Q: A tyrosine on a target strand, with a binder strand and helix gathered around it, marks this site on a FabA-like domain protein. The binder is a 66-residue minibinder.

Target: MNIPIQQYLPHRAPMQMVDTITNISSTHVVTEFTISSSCIFIAKGVFAEIGLIENMAQTCSAIVGQFIYELHDKPNLIGYISTIKKSEIYELPIEGQTIRTEATLLSQIDTEDYTLCAMKCSTYEQSTFLATAELNLVIKNLSL

Starting binder: GRPIVKLIKNEDGDAVVMVQDRNGNVKIKKVPKSEIKDFIEKGELDEFLKEVPQEEVDFIKKLLLQ

Structure prediction before any mutation:
Amino acid sequence: MNIPIQQYLPHRAPMQMVDTITNISSTHVVTEFTISSSCIFIAKGVFAEIGLIENMAQTCSAIVGQFIYELHDKPNLIGYISTIKKSEIYELPIEGQTIRTEATLLSQIDTEDYTLCAMKCSTYEQSTFLATAELNLVIKNLSL
Amino acid sequence: GRPIVKLIKNEDGDAVVMVQDRNGNVKIKKVPKSEIKDFIEKGELDEFLKEVPQEEVDFIKKLLLQ
Repeated sequence: MNIPIQQYLPHRAPMQMVDTITNISSTHVVTEFTISSSCIFIAKGVFAEIGLIENMAQTCSAIVGQFIYELHDKPNLIGYISTIKKSEIYELPIEGQTIRTEATLLSQIDTEDYTLCAMKCSTYEQSTFLATAELNLVIKNLSL
Repeated sequence: GRPIVKLIKNEDGDAVVMVQDRNGNVKIKKVPKSEIKDFIEKGELDEFLKEVPQEEVDFIKKLLLQ
């Protein structure tokens, strides 16, 4: 499976921090992102922590984006990270590398205006475990 | 079409607010936890998000003050 993230999320360059979805279900999602030299979160060739966290947030938001896409054709979602719990970053990736991020839905509460999600995230480069975090996301559907 | 706003609050309560405008330009503001109330009360957040619909700005204020 290889779904471009633009199908599920409105983010575009330079704020797009996910390229493709390689696996997705109602509770689990896997993405890939290749870190280009032009990425806004590169500092001295290293992809900064804030970029990695945003990559995780966009990965998590894709679960809600898939649900909306299947119902409405054009998801338009913004995810706000309201809390980061127990983030651990063991190694930051560098430009040219492709990272794989896996996220699992821990809980979801839908309201009329937004969705609250708790997600567990892990990020890898090839076989190297780079980082993990638990995110509380507020996902708002932006109407046109 | 509209600006895209991102909010990240870390475990310490420090916040990062990011805005991508319609032209693709990105502004980033880091706000230490101790400065969040002043950032809102002095109108600095409103100026930073001046192109953003007020309903979203109000929502972001709620998230920042949690």

How do they meet?

A: The tyrosine is target Y80. The binder's first strand pairs with the target backbone beside it, at I81 and I84, while its third helix covers the ring. Its second and third strands reach the area around target M15. All structures and outcomes here are predictions, so experiments could show something different.

Q: Does F59D, in the binder's third helix, raise binding?

A: No, it lowers predicted binding. F59 rests against target Y80, Y114, V138 and K140. Aspartate keeps contact with Y80 and forms a salt bridge with K140, but leaves Y114 and V138. The charge pair apparently cannot replace the ring's broad packing.

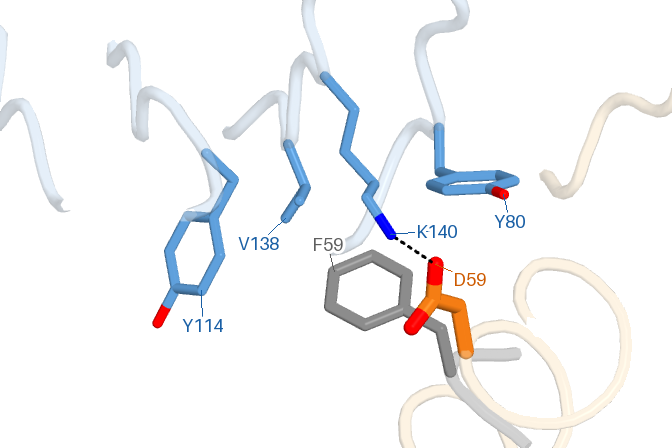
F59D, with the old side chain gray, the new one orange, and target Y80, Y114, V138 and K140 blue. Here and below, any dashes link polar atoms that lie close in one sampled model; only those that persist from model to model count as bonds in the text.

Q: Is the effect of M18F, in the second strand, positive, negative or null?

A: Negative for predicted affinity. Both side chains meet target M15, F41 and I50, so those contacts leave the loss unexplained. Flexible methionine may fit there better than a rigid ring.

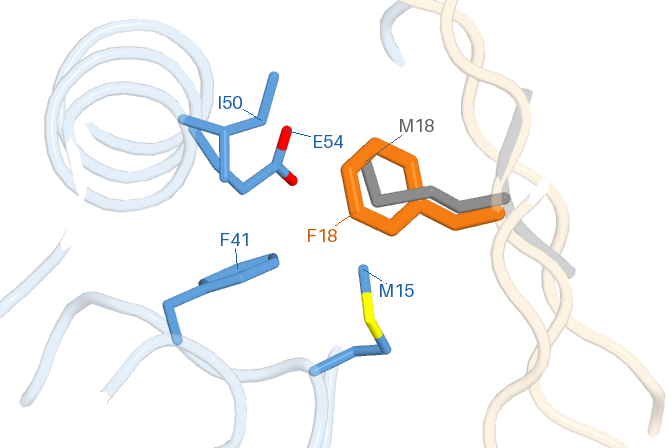
M18F beside target M15, F41, I50 and E54.

Q: Which binds more strongly, the L7Y mutant or the running best?

A: The running best, by a wide predicted margin. In the first strand, L7 touches target Y80 and shares a backbone hydrogen bond with target I81. The mutant cannot be placed reliably, perhaps because tyrosine crowds the paired strands.

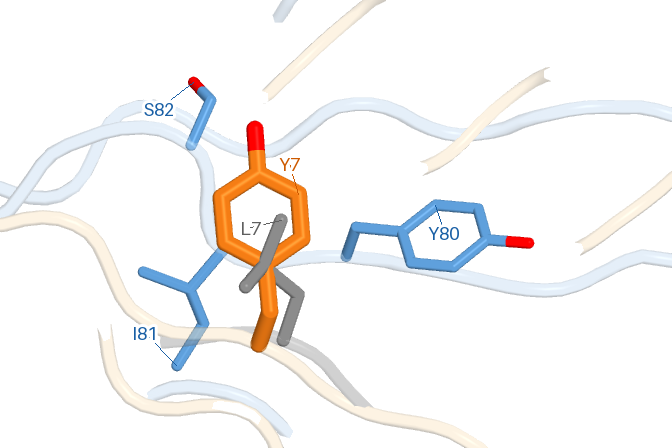
L7Y beside target Y80, I81 and S82.

Q: Does Q20F, in the second strand, improve binding?

A: No, predicted binding falls sharply. Q20 hydrogen-bonds to the backbone of target A13 and lies against target M15. Phenylalanine's side chain cannot make that bond, which may be why no dependable bound arrangement emerges.

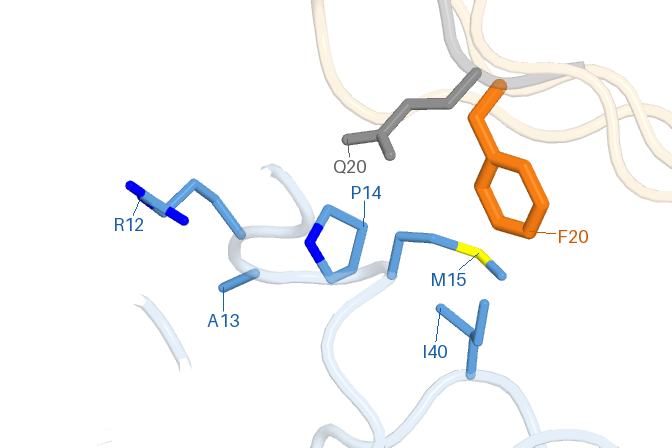
Q20F near target R12, A13, P14, M15 and I40.

Q: What effect does N10F, in the first strand, have on affinity?

A: A positive one in the prediction, and this mutant becomes the running best. Asparagine only grazes target I84, whereas phenylalanine settles against I53 and I84. Binder I8 also gains target I84, and binder K9 gains target S82. Covering the greasy isoleucines plausibly supplies the benefit.

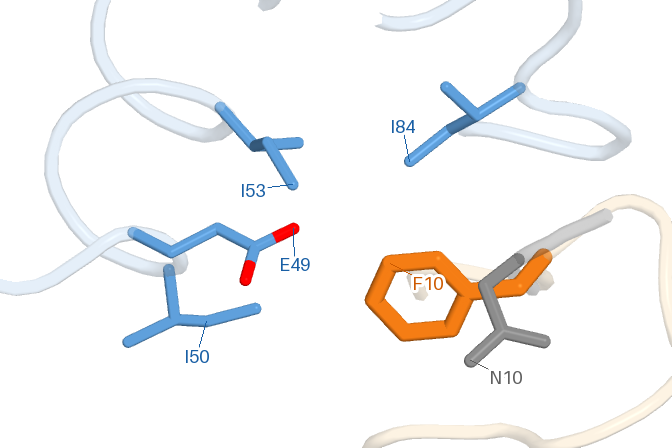
N10F with target E49, I50, I53 and I84.

Q: How does adding N25K rank against the running best?

A: The mutant is predicted to be stronger, so N10F+N25K carries forward. Neither residue at this third-strand position makes lasting contact with the target, and the contacts do not explain the gain.

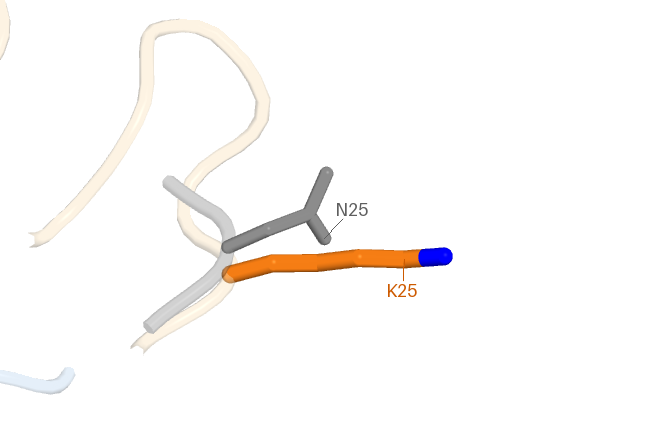
N25K, with no target residue close enough to draw.

Q: Does I60V, in the third helix, raise binding?

A: No, modelled binding drops. Both residues touch target Y80, though the smaller valine may cover it less well. Among other shifts, binder K6 trades its hydrogen bond to the target G79 backbone for one to target H11.

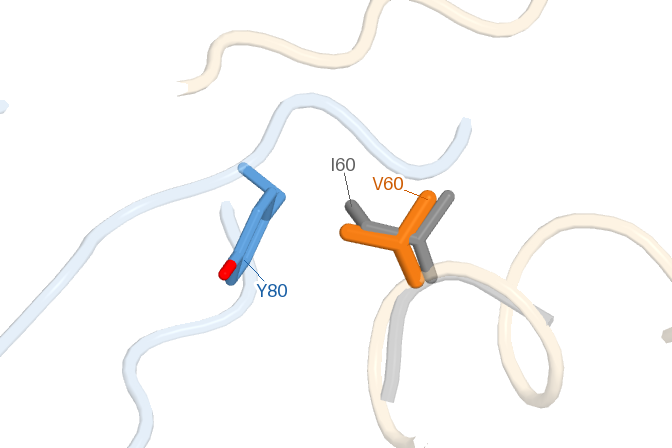
I60V next to target Y80.

Q: Is Q20L positive, negative or null for affinity?

A: Strongly negative, as computed. Leucine lies against target P14 and M15 but loses the hydrogen bond to the A13 backbone. Together with Q20F, this suggests that the target loop needs a polar partner here.

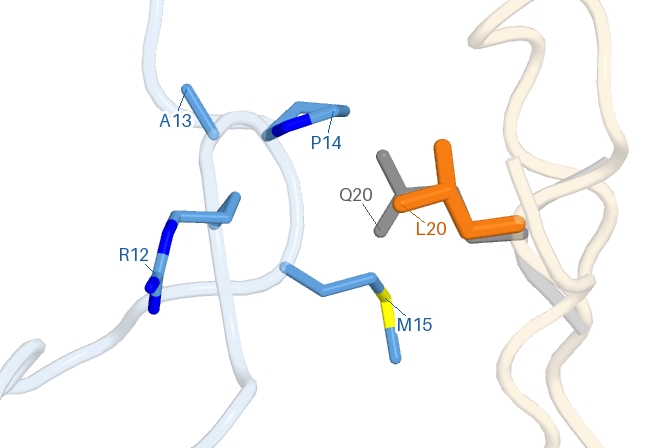
Q20L near target R12, A13, P14 and M15.

Q: Which is stronger, L7F or the running best?

A: The running best is predicted to be far stronger. Phenylalanine preserves both the contact with target Y80 and the backbone bond to I81, so no lost contact accounts for it. Since tyrosine also fares badly, an aromatic ring probably has the wrong shape for this position.

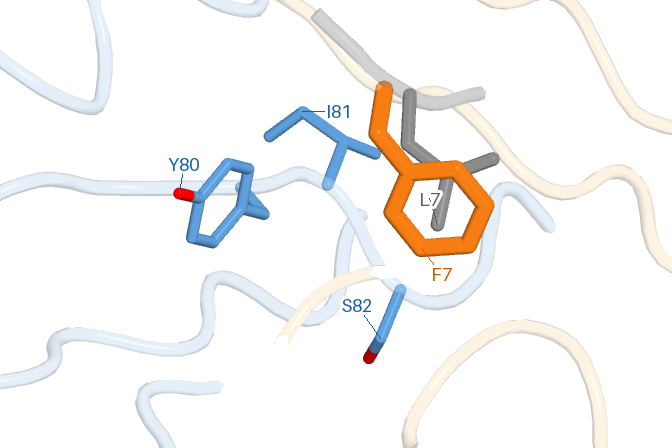
L7F beside target Y80, I81 and S82.

Q: Does V5I, in the first strand, strengthen binding?

A: No, it is expected to weaken it. Valine and isoleucine both merely brush target I78 and Y80. The extra carbon gains no contact, and the reason for the loss is unclear.

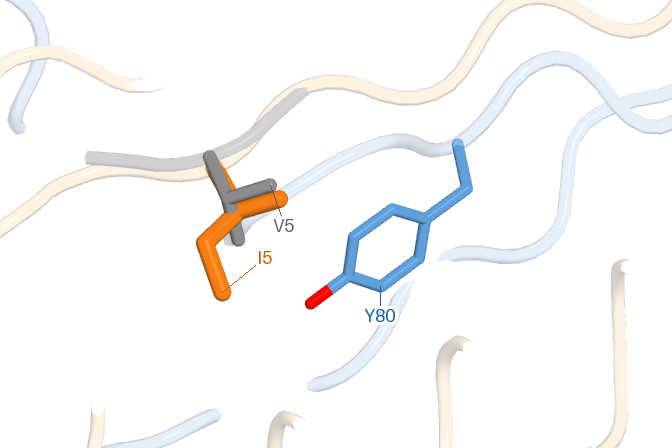
V5I next to target Y80.

Q: Which way does L63V, in the third helix, move affinity?

A: Downward, in the prediction. Leucine reaches target Y80, while valine meets S82 instead. Uncovering the tyrosine is a likely cost, and valine's branching also suits helices less well.

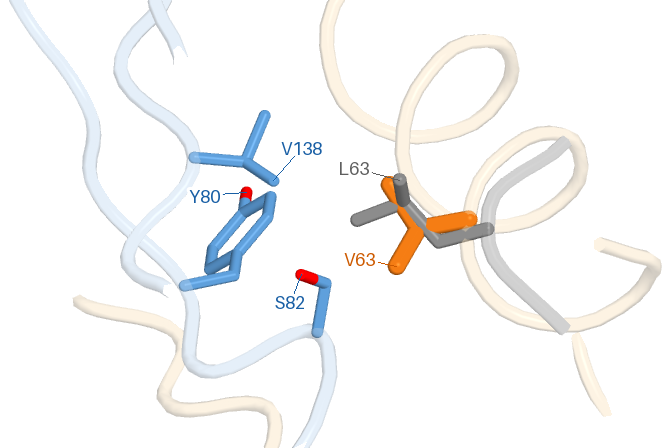
L63V with target Y80, S82 and V138.

Q: How does K6H, in the first strand, compare with the running best?

A: The running best has the stronger predicted binding. K6 lies along target H11, M15 and E54, forming a salt bridge with E54 and a hydrogen bond to the G79 backbone. Histidine keeps the packing but replaces those polar links with a hydrogen bond to E54. Binder I8 also loses target I81, so the ring may disturb the local fit, although binder E55 gains target L142 and S143.

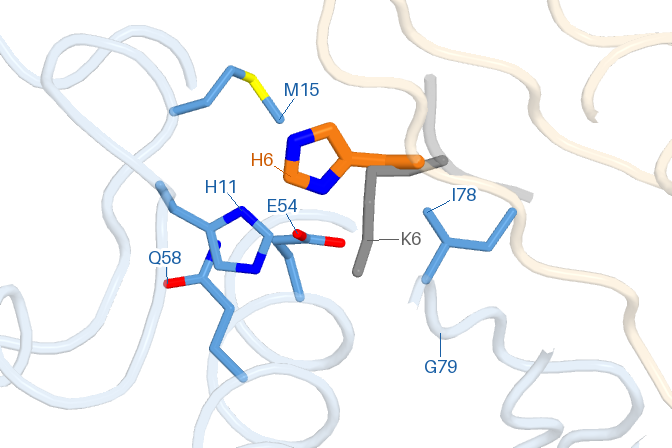
K6H among target H11, M15, E54 and G79.

Q: Does V5S raise binding?

A: No, predicted binding is about flat, and valine stays. Serine gains a hydrogen bond to target Y80 while binder E56 loses its own to that residue. These and shifts around binder K6 may cancel out.

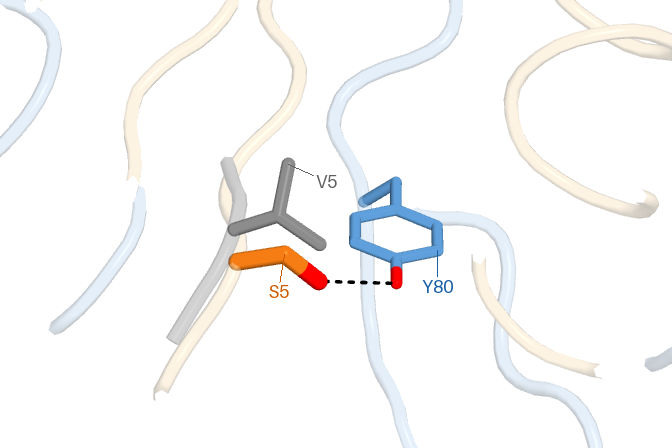
V5S next to target Y80.

Q: Is the effect of I8P, in the first strand, positive, negative or null?

A: Heavily negative in the prediction. I8 nestles among target I50, I53, I81 and I84, and with proline the binder finds no convincing placement. Proline probably both underfills this hydrophobic patch and distorts the pairing strand.

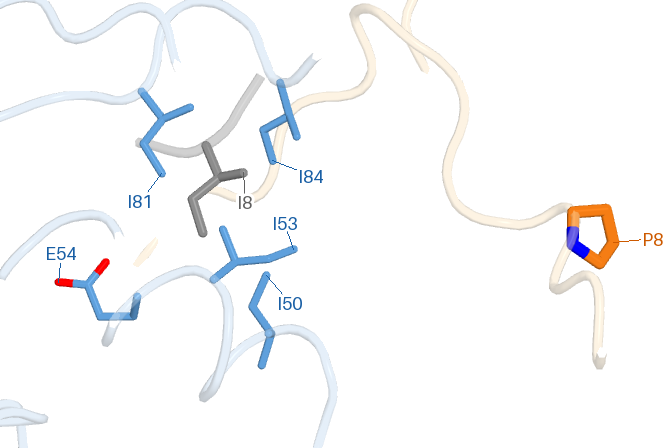
I8P laid onto the earlier design's pose, with target I50, I53, E54, I81 and I84.

Q: Which binds more strongly, K6S or the running best?

A: The mutant, as modelled, so K6S is kept. Serine gives up lysine's packing, salt bridge and bond to target G79, making just a hydrogen bond to target E54. Binder E56 gains packing against target Y80. Histidine also bonds to E54 yet loses ground, which suggests that serine's small size matters.

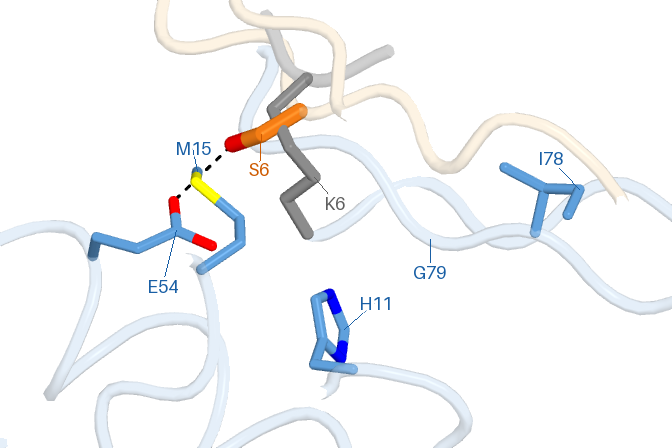
K6S among target H11, M15, E54, I78 and G79.

Q: Does F10W increase binding?

A: No, computed binding is roughly level, so F10 stays. Tryptophan retains target I53 and I84 and adds I50, but binder I8 loses target I81. The larger ring may simply trade one contact for another.

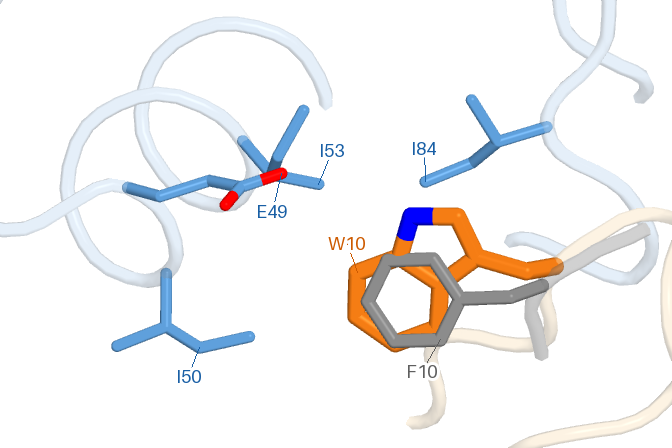
F10W with target E49, I50, I53 and I84.

Q: What is the effect of E55S, in the third helix?

A: Essentially null for predicted affinity, and E55 remains. Glutamate touches target L142 and hydrogen-bonds to the side chain and backbone of S143. Serine holds none of these, while binder R2 picks up L142. That may compensate, or the bonds may be worth little in competition with water.

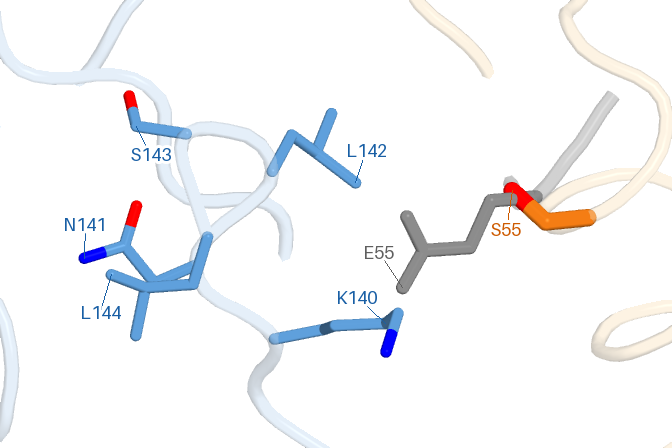
E55S near target K140, N141, L142, S143 and L144.

Q: How does K50P, in a binder loop, rank against the running best?

A: They look equivalent in the prediction, so lysine stays. Neither residue engages the target steadily, which may explain the tolerance for proline. Binder V5 gains contact with target Y80 without evident benefit.

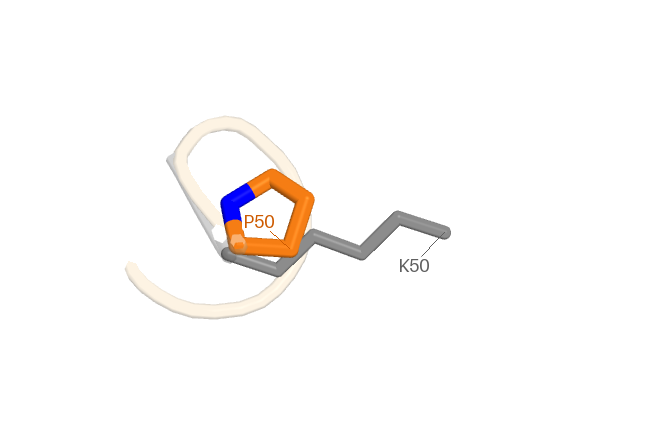
K50P, with no target residue near enough to draw.

Q: Which design is best overall?

A: K6S+N10F+N25K, which is predicted to bind far better than the start and has a confidently modelled interface.

Its sequence: GRPIVSLIKFEDGDAVVMVQDRNGKVKIKKVPKSEIKDFIEKGELDEFLKEVPQEEVDFIKKLLLQ

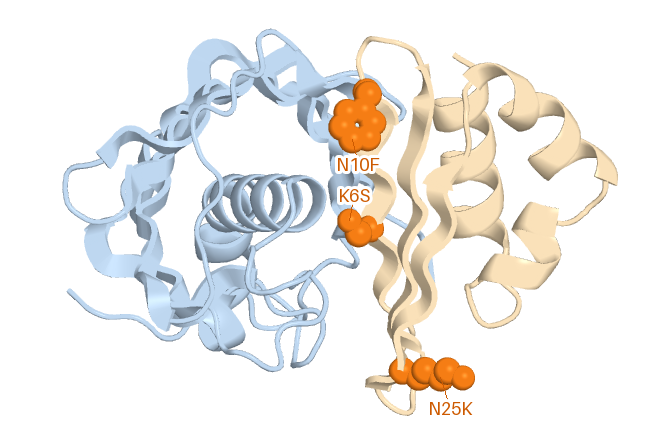
The whole final complex, with the target pale blue, the binder pale orange and the side chains that differ from the start as orange spheres.

Q: What does this target want from a binder?

A: The predictions favor a binder strand paired with the backbone of target I81 and I84. Along it, they favor leucine at binder position 7 against target Y80, and isoleucine at 8 with phenylalanine or tryptophan at 10 over the target's isoleucine patch. At binder position 6, a small hydrogen-bonding partner for target E54 does best.

They also favor covering target Y80 with the binder's large hydrophobic F59, I60 and L63. Near target M15, they prefer a flexible methionine at binder position 18 and a glutamine at 20 to bond with the target A13 backbone. Binder K25 is favored for no visible reason.

The changes to avoid in the binder, by these predictions, are aromatic rings at 7, phenylalanine at 18, proline at 8, hydrophobic replacements at 20, histidine at 6, isoleucine at 5, and smaller side chains at 59, 60 or 63.